Antibody Fv design against a bacterial transaldolase

Target sequence: MKFFIDTANIEQIKEAKDLGILAGVTTNPSLVAKEGVDFHDRLREITSVVTEDSVSAEVIALDAEGMIKEGKELAAIAPNITVKVPMTTEA

Starting Fv: VH: EVQLVESGGGLVQPGGSLRLSCATSGYTFDDYIIHWMRQAPGKGLEWVAGINPKTLKKSHNQRFMDRFTISVDKSTSTAYMQMNSLRAEDTAVYYCARNFFGLPPSESSAFDVWGQGTLVTVSS VL: DIQMTQSPSSLSASVGDRVTITCRASQDIVYRLNWYQQKPGKAPKLLIYYADYLESGVPSRFSGSGSGTDYTLTISSLQPEDFATYYCQQKWDYPFTFGQGTKVEIK

Computed backbone of the complex, before any changes:
């Protein structure tokens, strides 16, 4: 049985992978903020550990241009990233 | 007012050591990575190292190997760079700068405030 | 390491001219490109971040553009105080690297 883990904590992700229970990782700006780390750097760390399974990451920009640029940045970090766009009237 | 002030530069002989300080004020120290850059006379800018004051995670430009070691003191909101085994080629103005690591990611993409720099001269 | 190559290395222009400086990265840096201004004896000052966002307090005559490997800083109407050296810098991957600089001189 494998699970999606909703976290930005790298040690939790490593532990889940080592136990063989990891189906994917979901993370977002709030989870990264709890870790006190740079979002770009943390996402690179996560995708260096989770190379085959899905990693979902959310953009935070409030306008369409910013959402597109952030989305392209996140997608370029690793091939297994799925970019989530928050529902807003701007978007 | 946000300020970063470097100190500790000076004249040192080859093989010597110096400790640079970056005293910060006017912002929440734990919200910014502190980076060190250098600029040799008449030359361009070069990134040296950075430290996250919240996690104490460090990053180093491998060109400097282990000769330069960075640290922070949260109680004084100060970053340090210990420079050892100095060579003539290390002669430069050394800058510290801050780098927001919060959100959004666009706001964490740059070194937004720099100190005035401190000159290190390595010469006989 | 990601190499950053600026063009031109120097230029002379008149007050009021449109000035364009380009920066090429050796690989895709996906908008994580910044522009700094440095005057003699002073620290660098951030102008543009994330390819095209204007830093607070920077005059609107400065703008950035580009994507992928190719980025541009534009000064729409050069002013006497824009005499400086301009650096691009990538923050896509470690080590972070700067272009060699473009010196802007007034004719």
């Amino acid at each position: 049985m494998k699970f999606f883990i909703d976290t930005a904590n790298i040690e939790q992700i490593k532990e889940a992978k080592d136990l063989g229970i990891l189906a994917g990782v979901t993370t977002n700006p709030s989870l990264v903020a709890k870790e006190g780390v740079d979002f770009h750097d943390r996402l690179r760390e996560i995708t260096s550990v989770v190379t085959e399974d899905s990693v979902s990451a959310e953009v935070i920009a409030l306008d369409a241009e910013g959402m597109i640029k952030e989305g392209k940045e996140l997608a370029a970090i690793a091939p297994n990233i799925t970019v989530k766009v928050p529902m807003t009237t701007e978007a | 007012e946000v300020q970063l002030v470097e100190s500790g530069g000076g004249l040192v002989q080859p093989g010597g050591s110096l400790r640079l300080s970056c005293a910060t004020s006017g912002y929440t120290f734990d919200d910014y990575i502190i980076h060190w850059m250098r600029q040799a006379p008449g030359k361009g800018l070069e990134w040296v190292a950075g430290i996250n004051p919240k996690t104490l995670k460090k990053s180093h430009n491998q060109r400097f190997m282990d000769r330069f070691t960075i640290s922070v003191d949260k109680s004084t909101s100060t970053a340090y760079m210990q420079m050892n085994s100095l060579r003539a080629e290390d002669t430069a103005v050394y800058y510290c700068a801050r780098n927001f690591f919060g959100l959004p990611p666009s706001e964490s993409s740059a070194f937004d405030v720099w100190g005035q720099g401190t000159l290190v001269t390595v010469s006989s | 390491d990601i190499q950053m190559t600026q063009s031109p290395s120097s230029l002379s222009a008149s007050v009021g001219d449109r000035v364009t400086i380009t920066c090429r990265a050796s690989q895709d840096i996906v908008y994580r490109l910044n522009w700094y201004q440095q005057k003699p004896g002073k620290a660098p000052k951030l102008l543009i971040y994330y390819a095209d966002y204007l830093e607070s307090g920077v005059p609107s005559r400065f703008s950035g553009s580009g994507s992928g490997t190719d980025y541009t800083l534009t000064i729409s109407s050069l002013q006497p105080e824009d005499f400086a050296t301009y650096y691009c810098q990538q923050k896509w991957d470690y080590p972070f690297t700067f272009g060699q600089g473009t010196k802007v001189e007034i004719k």

The Fv sat on a largely helical, highly charged face of the transaldolase, chiefly around target residues 29–45 and 60–77. Nothing here was measured: all structures and binding outcomes are predictions. Binder residues are marked HC (heavy chain) or LC (light chain), and unmarked residues belong to the target. Numbering is sequential along each chain.

Round 1 applied HC P105N/E107R to the starting Fv, the first reference. HC Pro105 had rested on Phe39 and Glu70, while HC Glu107 had no lasting contact. Upon these edits, the complex was predicted to form more readily, and the variant became the reference. HC Asn105 kept Phe39 and hydrogen-bonded to Glu73. HC Arg107 held no steady contact either, though its charge may have suited this acidic surface.

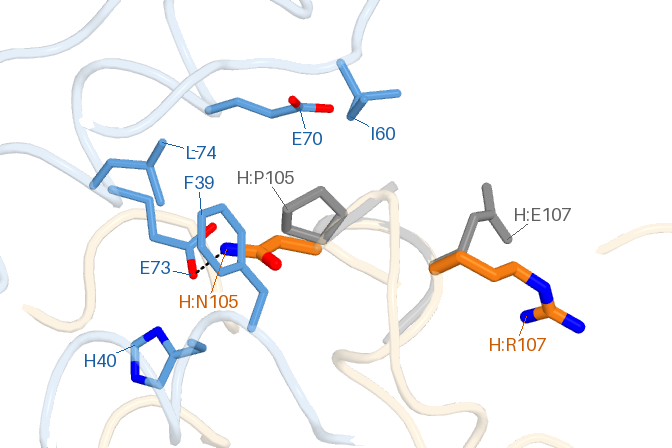
HC P105N/E107R near Phe39, Glu70 and Glu73, with old side chains gray, new ones orange and target residues blue. Here and below, any dashes link polar atoms that lie close in one sampled model; the text counts only contacts that most of the models share.

Round 2 combined HC N52Y/P104L/N105T with LC R32P. HC Asn52 had hydrogen-bonded to the Gly36 backbone and HC Asn105 to Glu73, HC Pro104 had grazed Ile60, and LC Arg32 had salt-bridged Glu73. With these in place, predicted engagement was far worse than for the reference. No reliable pose emerged, though proline could not have kept that salt bridge.

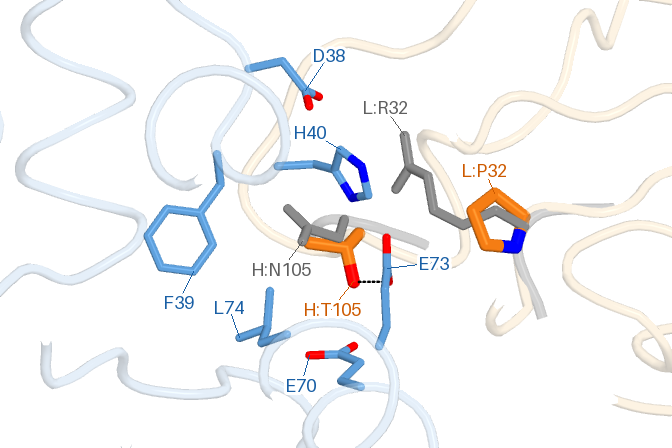
HC N105T and LC R32P near Phe39, His40 and Glu73.

Round 3 tried LC V30Y/R32K. LC Val30 had touched Lys72, Glu73 and Ala76, and LC Arg32 had touched His40 and Glu73. For predicted binding, the pair was detrimental and was dropped. LC Lys32 kept the Glu73 salt bridge but lost His40, LC Tyr30 lost Lys72, and LC Trp92 no longer lay against Arg44. The bulkier tyrosine may have disturbed the local fit.

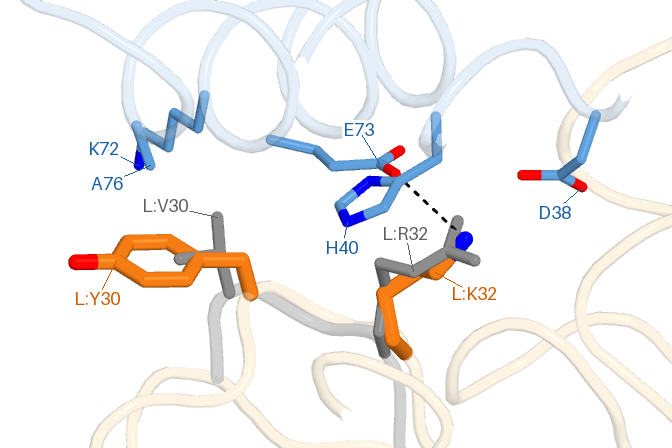
LC V30Y/R32K near His40, Lys72, Glu73 and Ala76.

Round 4 paired HC L103R with LC Y53F. HC Leu103 had leaned on Pro29, and LC Tyr53 had brushed Gly66 and Lys69. This variant was predicted to bind more loosely and was set aside. HC Arg103 kept Pro29, reached Ile60 and hydrogen-bonded to Ser30, while LC Phe53 stayed marginal. HC Asn105 lost its Glu73 bond and LC Val30 left Lys72, perhaps outweighing those gains.

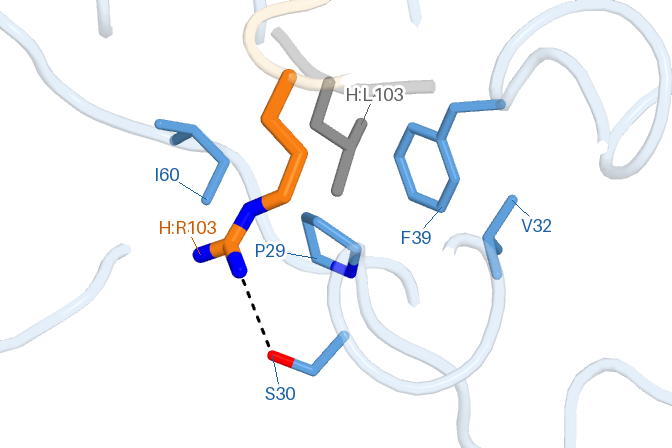
HC L103R near Pro29, Ser30 and Ile60.

Round 5 tested HC N105L with LC K91R. HC Asn105 had contacted Phe39 and Glu73, while LC Lys91 had scarcely reached Asp38 and His40. The modelled complex formed about as readily, so the reference stood. HC Leu105 nestled among Phe39, His40, Glu70 and Leu74, and LC Arg91 salt-bridged Asp38 and Asp41. These gains may only have offset the lost Glu73 hydrogen bond.

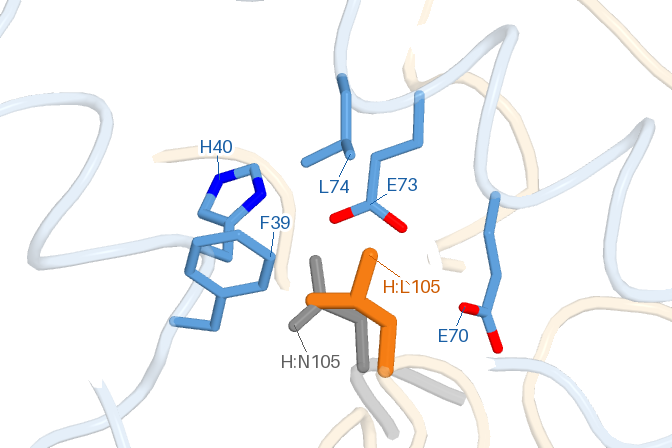
HC N105L near Phe39, His40, Glu70 and Leu74.

Round 6 made HC N52S/T55K/N105P/S106I. HC Asn52 had bonded to Gly36 and HC Asn105 to Glu73, while HC Thr55 had skimmed Glu35 and HC Ser106 Glu70. With these edits, the target was predicted to be better engaged, and all four were kept. HC Ser52 retained the Gly36 bond, HC Lys55 salt-bridged Glu35, HC Pro105 lay against Pro29 and Phe39, and HC Ile106 met Glu70. The charge pair and nonpolar packing plausibly helped, but no edit was isolated.

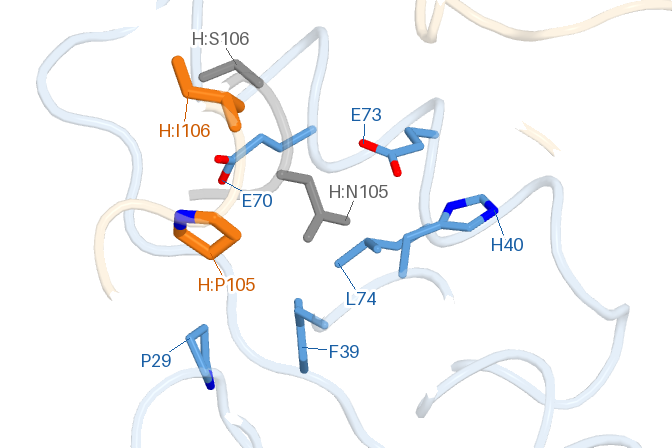
HC N105P/S106I near Pro29, Phe39 and Glu70.

Round 7 tried HC K55R/G102D. HC Lys55 had paired with Glu35, and HC Gly102 had grazed Ala33. As far as predicted binding went, the edits were neutral and were not kept. HC Arg55 preserved the salt bridge and HC Asp102 remained peripheral, suggesting that either positive side chain could serve Glu35.

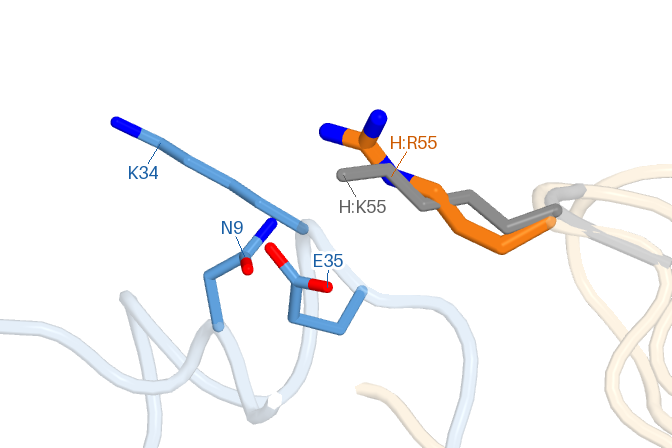
HC K55R near Lys34 and Glu35.

Round 8 combined HC L103F/I106P/S108E with LC Y31W. The old residues had touched Pro29, Glu70, Asp38 and Lys69, respectively. The variant was predicted to bind far more loosely and was discarded. Its pose was too uncertain to assign contacts. Crowding by larger rings, a constrained loop or an acid beside Asp38 were all possible causes.

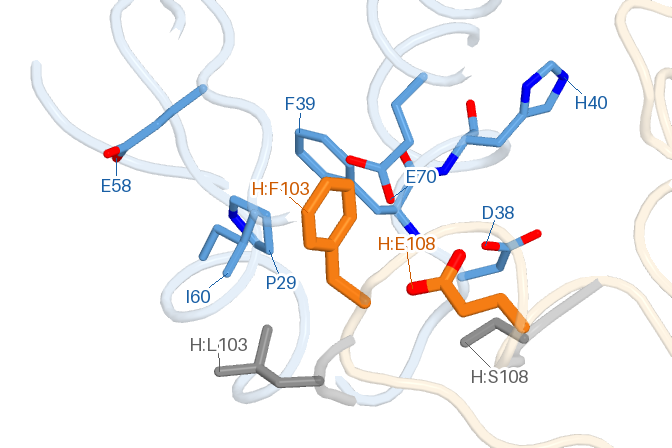
HC L103F/S108E laid onto the reference pose near Pro29, Asp38 and Phe39.

Round 9 joined HC L103Y/I106N to LC Y50F/D52P. HC Leu103 had touched Pro29 and HC Ile106 Glu70, while LC Tyr50 had hydrogen-bonded to Glu73 and LC Asp52 had salt-bridged Lys69. Upon these edits, the complex was expected to form far less readily, and the reference stayed. No dependable pose was found, but removing both LC polar groups may have contributed.

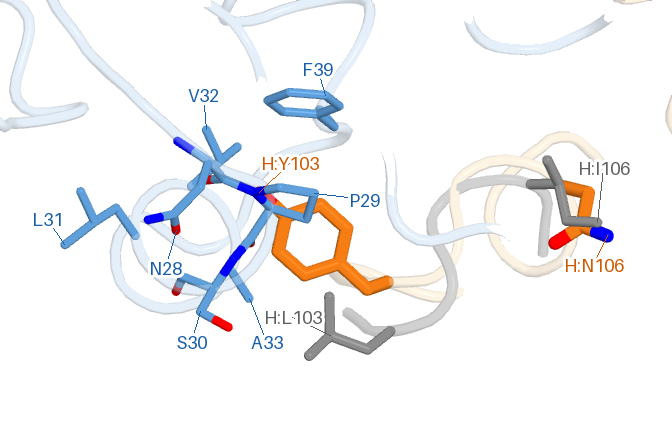
HC L103Y/I106N laid onto the reference pose near Pro29, Ser30 and Phe39.

Round 10 paired HC K57E with LC F96Y. HC Lys57 had touched Val37 and salt-bridged Glu45 while close to the positive Arg42; LC Phe96 had hardly reached Asp41. With both in place, modelled engagement was better, and this became the reference. LC Tyr96 hydrogen-bonded to Asp41, while HC Glu57 kept Val37, gave up Glu45 and sat near the negative Glu35. The added hydroxyl, relief of repulsion from Arg42, or both may have helped.

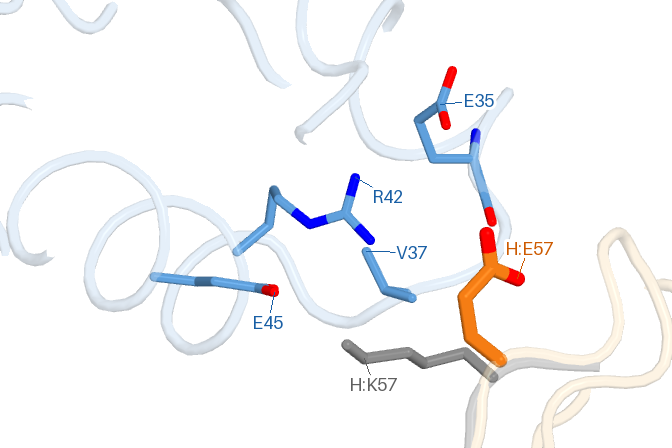
HC K57E near Glu35, Val37, Arg42 and Glu45.

Round 11 tested HC G102E/S108R with LC Y31M/Y50F. The HC residues had brushed Ala33 and Asp38, LC Tyr31 had rested on Lys69, and LC Tyr50 had bonded to Glu73. For computed binding, the set was strongly detrimental and was dropped. Neither new HC side chain found a firm partner, and LC Met31 kept Lys69. LC Phe50 still touched Glu73 but lacked the hydroxyl to bond with it, a likely part of the loss.

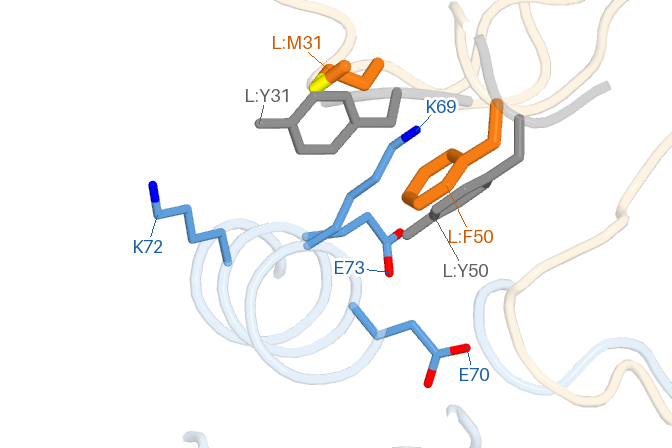
LC Y31M/Y50F near Lys69 and Glu73.

Round 12 tried HC P104M with LC R32V. HC Pro104 had skimmed Ile60, while LC Arg32 had touched His40 and salt-bridged Asp38 and Glu73. Predicted binding was far looser, leaving the reference unchanged. HC Met104 stayed marginal and LC Val32 merely rested on Glu73. Losing both salt bridges probably mattered, though replacing proline may also have loosened the HC loop.

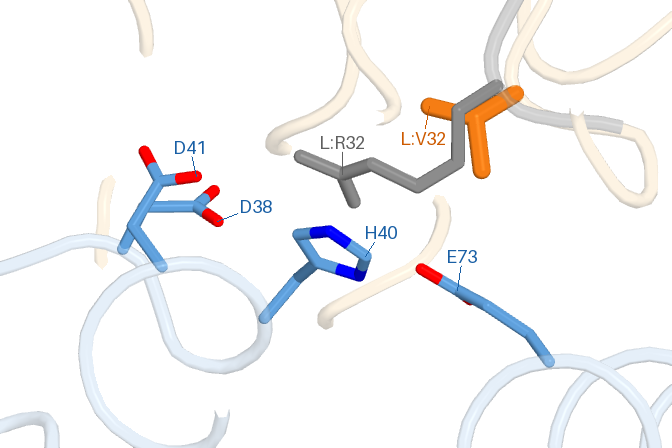
LC R32V near Asp38, His40 and Glu73.

Round 13 made LC R32K/Y53R. LC Arg32 had bridged Asp38 and Glu73, and LC Tyr53 had only brushed Gly66 and Lys69. Upon these edits, the modelled complex formed more readily, and both were carried forward. LC Lys32 kept His40 and the Glu73 salt bridge, while LC Arg53 paired with Asp63. Since LC R32K also appeared in round 3's loss, the new charge pair seemed the likelier contributor.

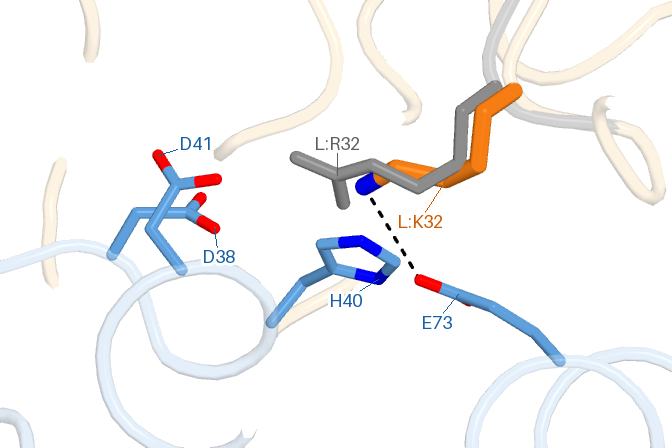
LC R32K near Asp38, His40 and Glu73.

Round 14 tested HC S52Q/P105V. HC Ser52 had bonded to the Gly36 backbone, and HC Pro105 had lain against Pro29 and Phe39. With these in place, predicted engagement was far worse, and neither was kept. No trustworthy pose remained to explain it, though glutamine may have been too long beside Gly36, or valine may have reshaped the loop.

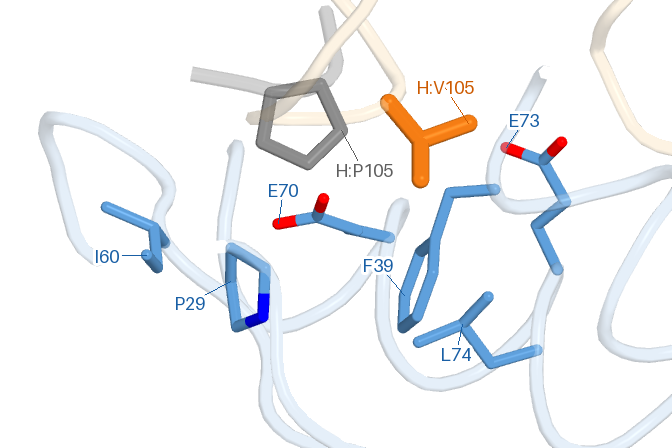
HC P105V near Pro29, Phe39 and Ile60.

Round 15 tried LC V30Q/Y50K. LC Val30 had touched Lys72 and Glu73, and LC Tyr50 had rested on Glu70 and bonded to Glu73. For predicted binding, the pair was strongly detrimental and was discarded. LC Gln30 touched Ala76, and LC Lys50 salt-bridged Glu73 while LC Lys32 lost it. The two lysines apparently competed for one carboxylate.

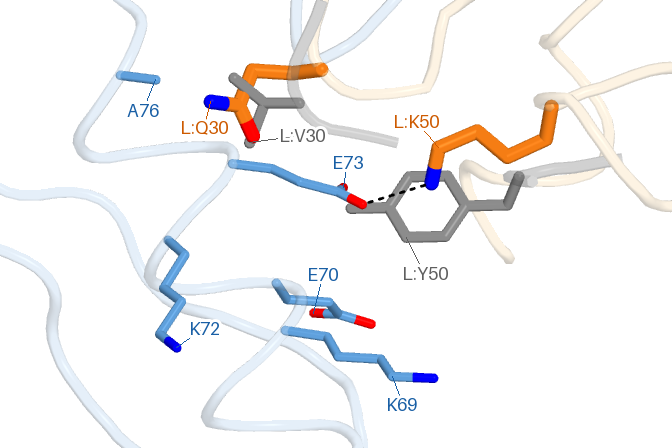
LC V30Q/Y50K near Lys72, Glu73 and Ala76.

The best design came from round 13. It carried HC N52S/T55K/K57E/S106I/E107R and LC R32K/Y53R/F96Y, had a confidently modelled interface, and was predicted to bind far better than the start.

Final Fv: VH: EVQLVESGGGLVQPGGSLRLSCATSGYTFDDYIIHWMRQAPGKGLEWVAGISPKKLEKSHNQRFMDRFTISVDKSTSTAYMQMNSLRAEDTAVYYCARNFFGLPPIRSSAFDVWGQGTLVTVSS VL: DIQMTQSPSSLSASVGDRVTITCRASQDIVYKLNWYQQKPGKAPKLLIYYADRLESGVPSRFSGSGSGTDYTLTISSLQPEDFATYYCQQKWDYPYTFGQGTKVEIK

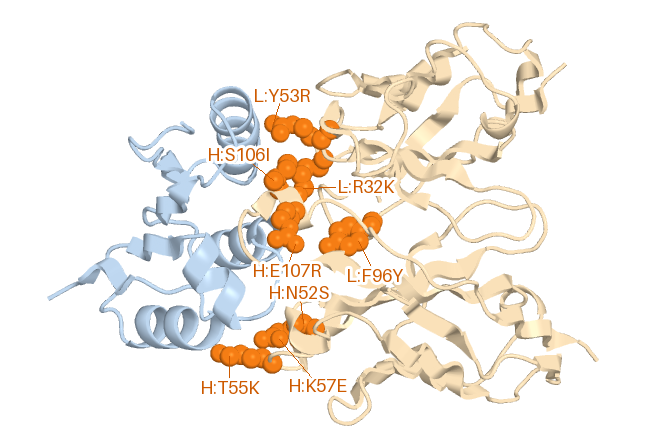
The final complex, with the target pale blue, the binder pale orange and side chains differing from the start as orange spheres.

The predictions favored a binder that met the target's acids with positive charges and hydroxyls: lysine or arginine at LC 32 and tyrosine at LC 50 for Glu73, lysine or arginine at HC 55 for Glu35, LC Arg53 for Asp63, LC Lys91 for Asp38, and LC Tyr94 and LC Tyr96 for Asp41. They also favored a small hydrogen-bonding residue at HC 52. HC Leu103 and HC Pro105 covered the Pro29 and Phe39 patch, although HC 105 also accommodated asparagine or leucine. LC Trp92, never edited, spanned His40, Arg44, Ala76 and Ile77. Since edits always came in groups, the cautions are tentative: the predictions disfavored larger residues at HC 52, HC 103 and LC 30, an uncharged residue at LC 32, and replacing LC Tyr50.